# Substitutions in a minibinder against a DUF507 protein

A flexible, sulfur-bearing methionine begins the chain of the target, a DUF507 domain-containing protein from Desulfuromonadales. Nothing here is measured: all structures and binding effects are computed predictions.

Target sequence: MRLNDEQIIRLANGVFDALSRSGQMTLKAEQGLVVARLAETIREDLAGEQGLDEEARKLLDAHLAKAPPGVDRQKLFIMIKQKLAQERGIEL

Starting 79-residue minibinder: SEPERAARIFIEALNAGLPELDAQLAELLGVEEDTEEKRRERRRFLARFARRLARRLGGDPPSPEEERAIEEGRPPPSQ

Predicted structure:
Amino acid sequence: MRLNDEQIIRLANGVFDALSRSGQMTLKAEQGLVVARLAETIREDLAGEQGLDEEARKLLDAHLAKAPPGVDRQKLFIMIKQKLAQERGIEL
Amino acid sequence: SEPERAARIFIEALNAGLPELDAQLAELLGVEEDTEEKRRERRRFLARFARRLARRLGGDPPSPEEERAIEEGRPPPSQ
């Protein structure tokens, strides 16, 4: 999943709107600060996953040079990505 | 405690607003044919986001059942 900075901010505002409908917002935090924190969280999550996807694809290509016939590429990609995340302490 | 209650409120608010957030995310991504795989990817992202947000607030993350409900697009069992 890829979002640019404008799209990330729009999503963060959407999350803020959903939180505001619950009627329970921290009185000590202003909307701009809350939205910025939400955007940072979204940005960090997307950047971490994008980096894992790129590395997992490189490892997948290397594995497929030696893979037996009938290997499910998508399942292998998911397994490699999960292993990389575990090795790097990145939560998926 | 105050951090735990704040995190619970955010998880509940996200879950209640999930259809609107999911629709907004699909629109932002420019989804033309909304396959089950695309919907699952968005819900997995939203579930992961809820966990990260709860941790930043110093509260407990969503339970596995709550994350599964978010990923499946249904209300959490504690609601």

Each design modifies the working design, the best so far, and its substitutions carry forward only where stated. Residues belong to the binder unless marked as the target's.

## Glu71→Ile

Problem: Glu71 lies in helix 3 of a binder with no reliable placement on the target. Glu71→Ile would impair predicted recognition. True?

Solution: Not true; predicted recognition improves, and Ile71 is kept. The binder now docks, but Ile71 makes no lasting target contact, so direct interactions do not explain the gain.

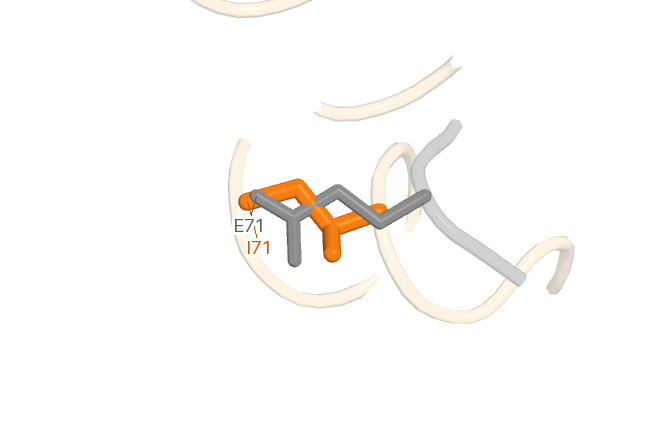
Glu71→Ile, with the old side chain gray and the new orange; target residues, blue in other close-ups, are too distant to appear. These views use one predicted model apiece and draw its polar contacts as dashes; the text goes by what most predictions agree on, which may be fewer bonds.

## Phe10→Trp + Leu28→Val + Arg51→Asn

Problem: In helix 1, Phe10 touches target Leu19, while Leu28 meets target Arg10 and Leu11 and makes a backbone hydrogen bond to target Gln7. In helix 2, Arg51 pairs with target Glu91. Classify predicted binding after these substitutions as increased, decreased, or unchanged.

Solution: Decreased, greatly. No reliable placement remains. Altered nonpolar shapes or the lost charge could be responsible.

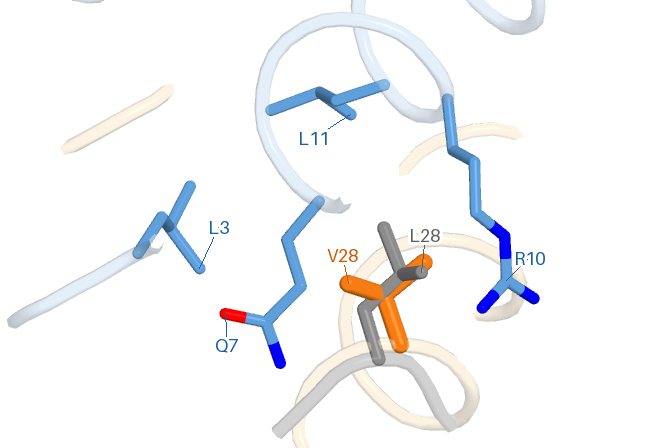
Leu28→Val beside target Gln7, Arg10 and Leu11.

## Glu20→Arg + Leu21→Phe + Leu25→Ile

Problem: Along helix 1, Glu20 forms a salt bridge with target Arg21, Leu21 rests on target Gly14 and Val15, and Leu25 meets target Met1 and Leu3. Where does this variant land relative to the working design?

Solution: Far below it in predicted binding, with docking uncertain. Charge reversal and disturbed packing are both plausible causes.

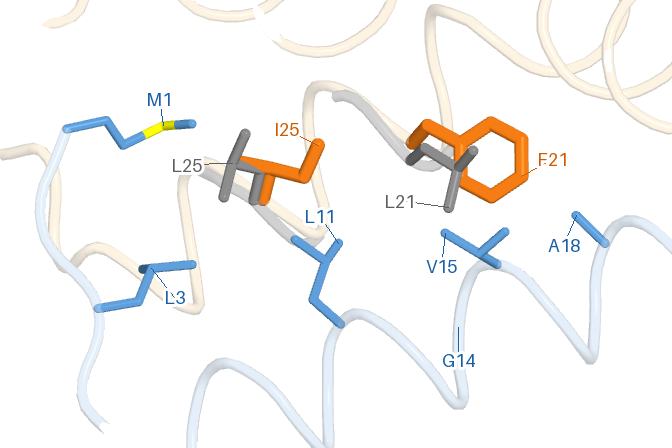
Leu21→Phe and Leu25→Ile near target Met1, Leu3, Gly14 and Val15.

## Leu25→Ile

Problem: Now only Leu25, against target Met1 and Leu3, changes. What is the expected affinity change?

Solution: A predicted decrease, without a dependable pose. Isoleucine branches closer to the backbone and probably fits this patch less well. The milder loss suggests that the previous design also suffers at position 20, 21 or both.

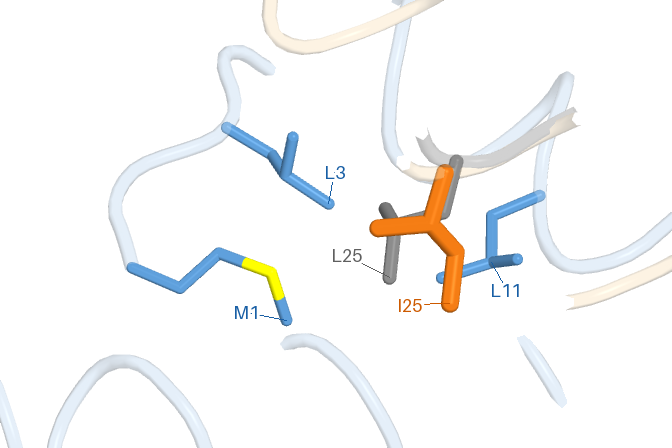
Leu25→Ile beside target Met1, Leu3 and Leu11.

## Arg51→Gln

Problem: Arg51 lies against target Glu91 in a salt bridge. Up, down, or flat: predicted binding after Arg51→Gln?

Solution: Down, sharply, and placement becomes uncertain. Glutamine, like the earlier asparagine, is shorter and neutral, suggesting that arginine's reach and charge matter.

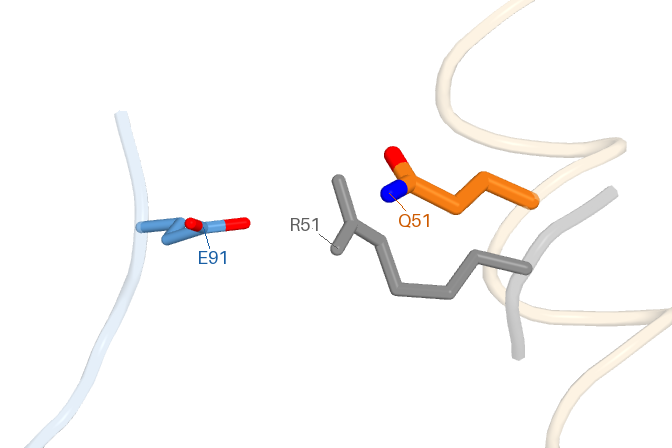
Arg51→Gln beside target Glu91.

## Leu53→Gln

Problem: Leu53 in helix 2 touches target Leu38. Leu53→Gln would impair predicted recognition. True?

Solution: Not true; predicted recognition improves greatly, and Gln53 joins Ile71 in the working design. Glutamine still touches target Leu38 and adds packing and a hydrogen bond with target Thr41. Its amide probably suits that threonine's hydroxyl, with which leucine cannot hydrogen-bond.

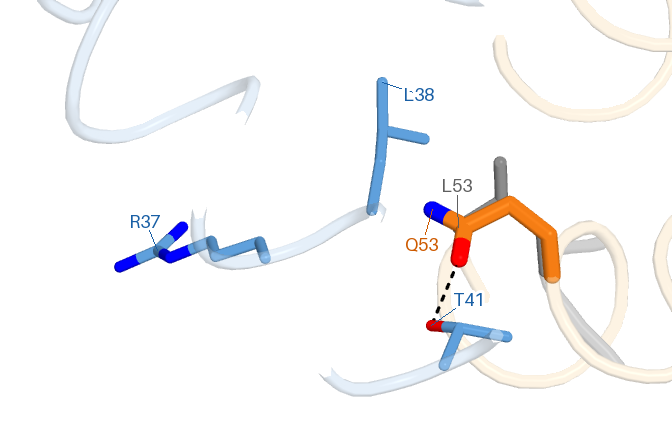
Leu53→Gln beside target Arg37, Leu38 and Thr41.

## Arg52→Val

Problem: Arg52 in helix 2 touches target Thr41 and forms a salt bridge with target Asp45. Classify predicted binding after Arg52→Val as increased, decreased, or unchanged.

Solution: Essentially unchanged. Valine touches target Thr41, while the bridge and Gln53's packing on that threonine disappear. This salt bridge seems dispensable.

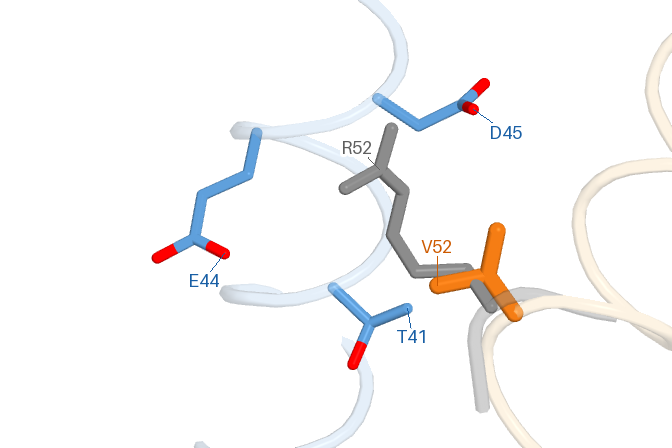
Arg52→Val near target Thr41, Glu44 and Asp45.

## Phe45→Val + Phe49→Leu + Arg52→Val

Problem: In helix 2, Phe45 contacts target Met1, Leu11, Ile42 and Leu46, Phe49 contacts target Val15, Thr41 and Ile42, and Arg52 pairs with target Asp45. Where does this variant land relative to the working design?

Solution: Far below it in predicted binding, with no convincing pose. Removing both rings may leave too much nonpolar surface unfilled.

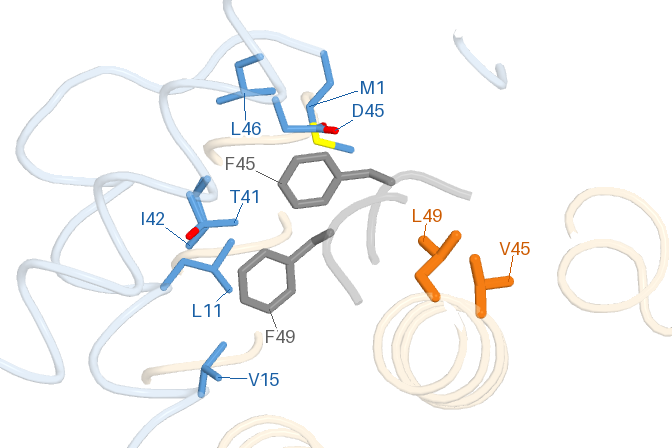
Phe49→Leu and Phe45→Val, overlaid on the earlier design's pose, near target Met1, Val15 and Ile42.

## Ala13→Pro + Phe45→Tyr + Arg52→Lys

Problem: Ala13 in helix 1 touches target Leu19, Phe45 occupies the nonpolar patch by target Met1, and Arg52 pairs with target Asp45. What is the expected affinity change?

Solution: A large predicted decrease, with docking unresolved. Proline can break a helix and tyrosine adds a polar hydroxyl, but this design cannot separate the causes.

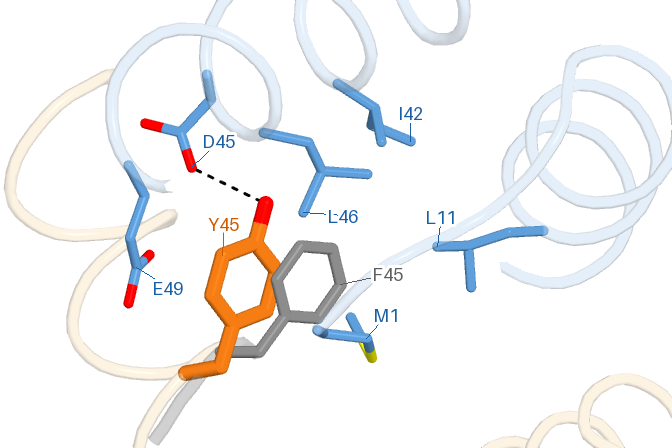
Phe45→Tyr near target Met1, Leu11, Ile42 and Leu46.

## Gln24→Tyr

Problem: Gln24 in helix 1 hydrogen-bonds to the backbone of target Arg10. Up, down, or flat: predicted binding after Gln24→Tyr?

Solution: Down, steeply. Yet tyrosine keeps the bond and adds packing against target Arg10 and Gly14. Glu20 also regains its bridge to target Arg21, and Glu41 hydrogen-bonds to the backbone of target Met1. These contacts do not explain the loss.

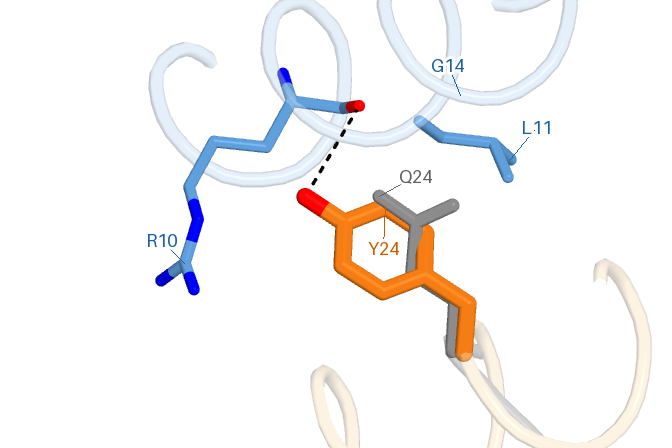
Gln24→Tyr beside target Arg10, Leu11 and Gly14.

## Pro3→Gly

Problem: Pro3, early in helix 1, has no persistent target contact. Pro3→Gly would impair predicted recognition. True?

Solution: Not true; predicted recognition stays about steady. Glycine finds no partner either, so this position probably contributes little.

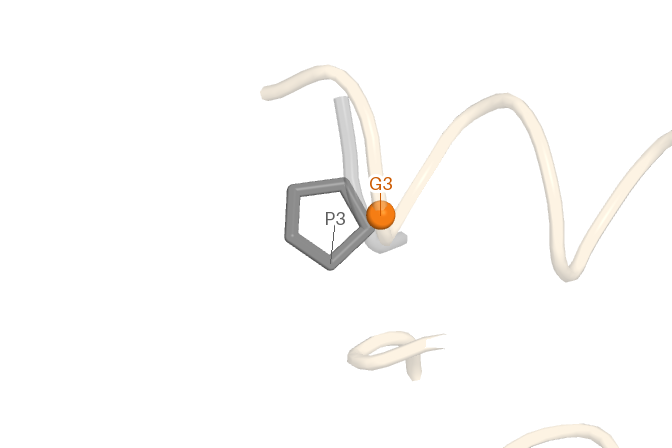
Pro3→Gly, with no target residue near enough to show.

## Gln24→Arg + Glu41→Val + Arg44→Met

Problem: Gln24 bonds to the backbone of target Arg10. In helix 2, Glu41 grazes target Met1 and Arg44 rests on target Leu92. Classify predicted binding after these substitutions as increased, decreased, or unchanged.

Solution: Decreased, greatly, with no trustworthy placement. Repulsion between Arg24 and target Arg10 is one possibility among three changes in charge.

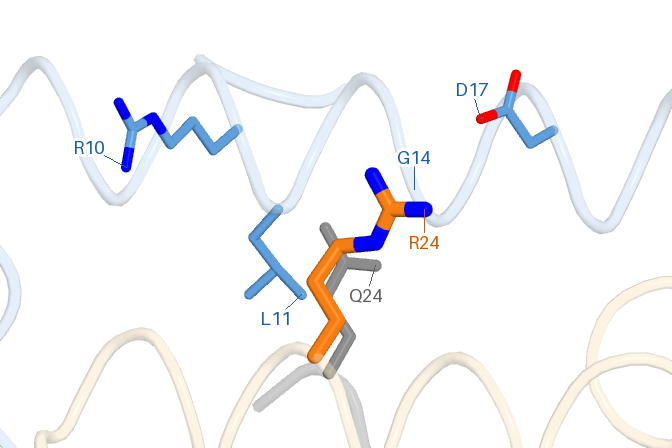
Gln24→Arg near target Arg10, Gly14 and Asp17.

## Phe10→Leu + Gln24→Glu + Leu25→Ile

Problem: Phe10 meets target Leu19, Gln24 bonds to target Arg10, and Leu25 touches target Met1 and Leu3. Where does this variant land relative to the working design?

Solution: Far below it in predicted binding, with docking uncertain. Leu25→Ile is unfavorable alone, and the lost ring or added charge may deepen the drop.

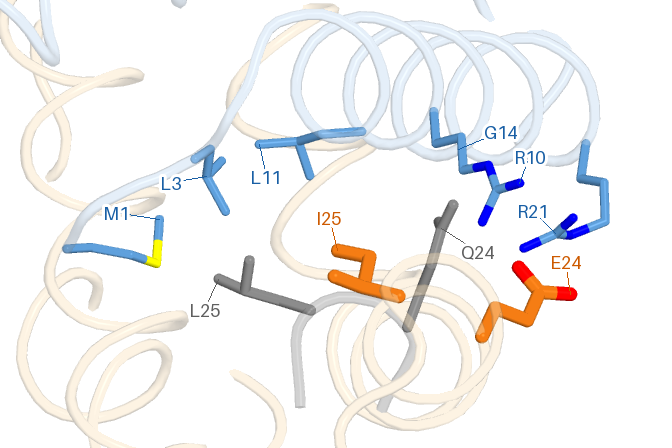
Leu25→Ile and Gln24→Glu near target Met1, Leu3 and Arg10.

## Glu2→Asp + Leu28→Asn + Arg44→Asp

Problem: Glu2 in helix 1 has no regular target partner, Leu28 contacts target Gln7, Arg10 and Leu11, and Arg44 touches target Leu92. What is the expected affinity change?

Solution: A large predicted decrease. The binder shifts, Asn28 packs against target Arg10 with a backbone hydrogen bond, and neither aspartate holds a contact. Despite gains elsewhere, Leu25 and Leu29 leave target Met1, and Leu25 also leaves target Leu3. Lost nonpolar packing probably contributes.

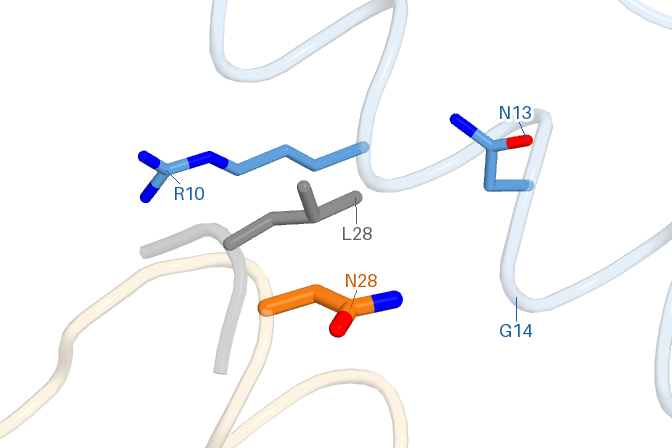
Leu28→Asn, with the old binder overlaid on the new pose, near target Arg10, Asn13 and Gly14.

## Arg56→Lys

Problem: Arg56 in helix 2 forms salt bridges with target Glu40 and Glu44 and hydrogen-bonds to target Thr41. Up, down, or flat: predicted binding after Arg56→Lys?

Solution: Roughly flat. Lysine loses target Glu40 but retains the interactions with target Thr41 and Glu44, which apparently suffice.

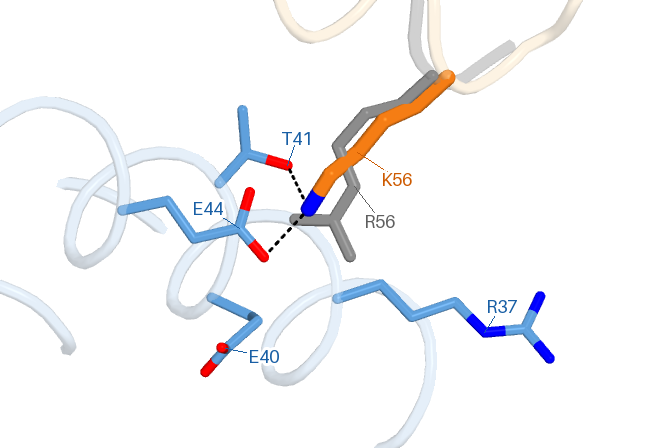
Arg56→Lys beside target Glu40, Thr41 and Glu44.

## Phe45→Tyr

Problem: Phe45 nestles among target Met1, Leu11, Ile42 and Leu46. Phe45→Tyr alone would impair predicted recognition. True?

Solution: True, predicted recognition is severely impaired. Tyrosine keeps only target Met1 and Leu46. Although Glu20 bridges to target Arg21, Leu25 loses target Leu3 and Arg48 loses target Asp45. The hydroxyl probably fits poorly in these nonpolar surroundings.

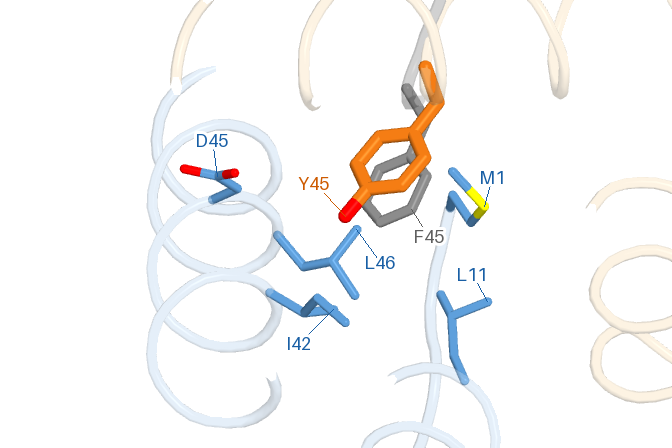
Phe45→Tyr beside target Met1, Leu11, Ile42 and Leu46.

## Phe45→Val

Problem: The same ring, with its four nonpolar target partners, gives way to valine. Classify predicted binding as increased, decreased, or unchanged.

Solution: About unchanged. Valine touches only target Met1. Target Glu49 gains a salt bridge from Arg44 and packing from Arg48, which may compensate, although the like-charged Glu41 also sits close. This tolerance casts suspicion on Phe49→Leu, or on losing both rings, in the earlier combination.

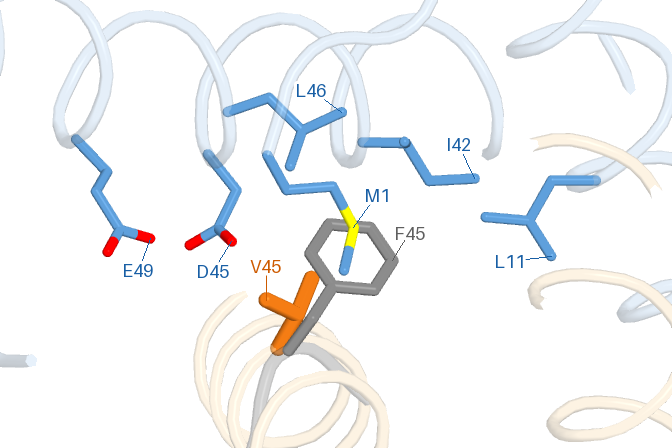
Phe45→Val near target Met1, Ile42, Leu46 and Glu49.

## Phe45→Val + Arg52→Val + Arg56→Lys

Problem: Phe45 fills the patch by target Met1, Arg52 pairs with target Asp45, and Arg56 pairs with target Glu40 and Glu44. Where does this variant land relative to the working design?

Solution: Above it in predicted binding, and all three substitutions are kept. Val45 touches target Met1, Val52 only grazes the target, and Lys56 holds target Thr41 and Glu44. Phe10 gains target Val15 and Arg44 bridges to target Glu49, while Gln53 loses packing on target Thr41 but keeps its hydrogen bond. Each substitution is neutral alone; together, the smaller side chains may let the helices settle better.

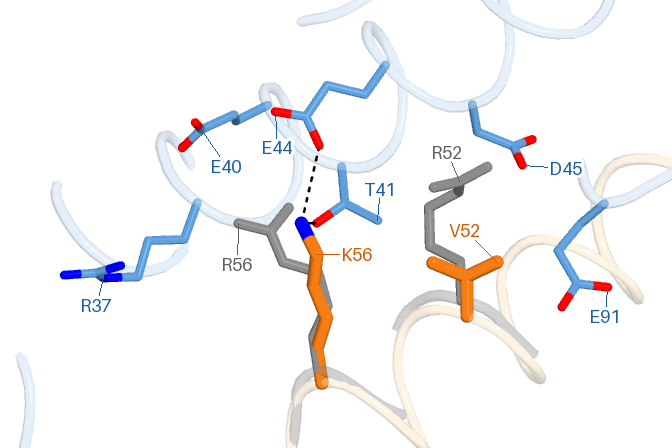
Arg56→Lys and Arg52→Val near target Thr41, Glu44, Asp45 and Glu91.

## What the target wants from a binder

The best design, far above the start in predicted binding, carries Phe45→Val + Arg52→Val + Leu53→Gln + Arg56→Lys + Glu71→Ile.

Final sequence: SEPERAARIFIEALNAGLPELDAQLAELLGVEEDTEEKRRERRRVLARFARVQARKLGGDPPSPEEERAIIEGRPPPSQ

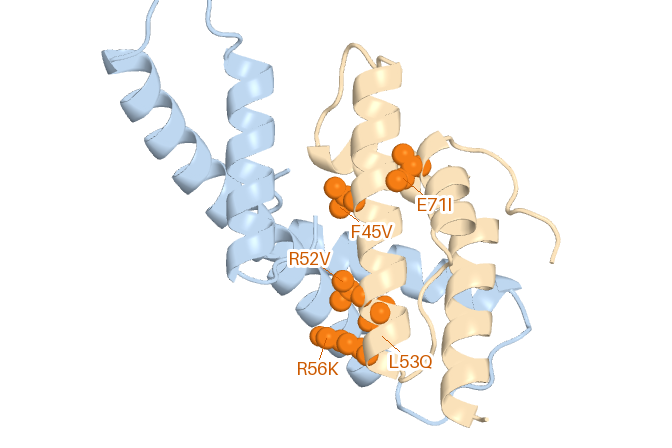
The final complex, with the target pale blue, the binder pale orange and side chains that differ from the start as orange spheres.

The predictions favor a nonpolar face of Phe10, Ala13, Leu21, Leu25, Leu28 and Phe49 against target Met1, Leu3, Leu11, Val15, Leu19 and Ile42. Of these binder positions, only 25 is tested alone, and it prefers leucine to isoleucine.

Around that face, they favor glutamine at 24 and 53 for hydrogen bonds, arginine at 51 for target Glu91, and a positive side chain at 56 for target Glu44. Valines at 45 and 52 help in combination with Lys56, and Ile71 helps for reasons the contacts leave open.

They disfavor tyrosine at 24 or 45 and a neutral amide at 51. Proline at 13 and charge reversals at 20 or 44 are also suspect, though seen only alongside other substitutions.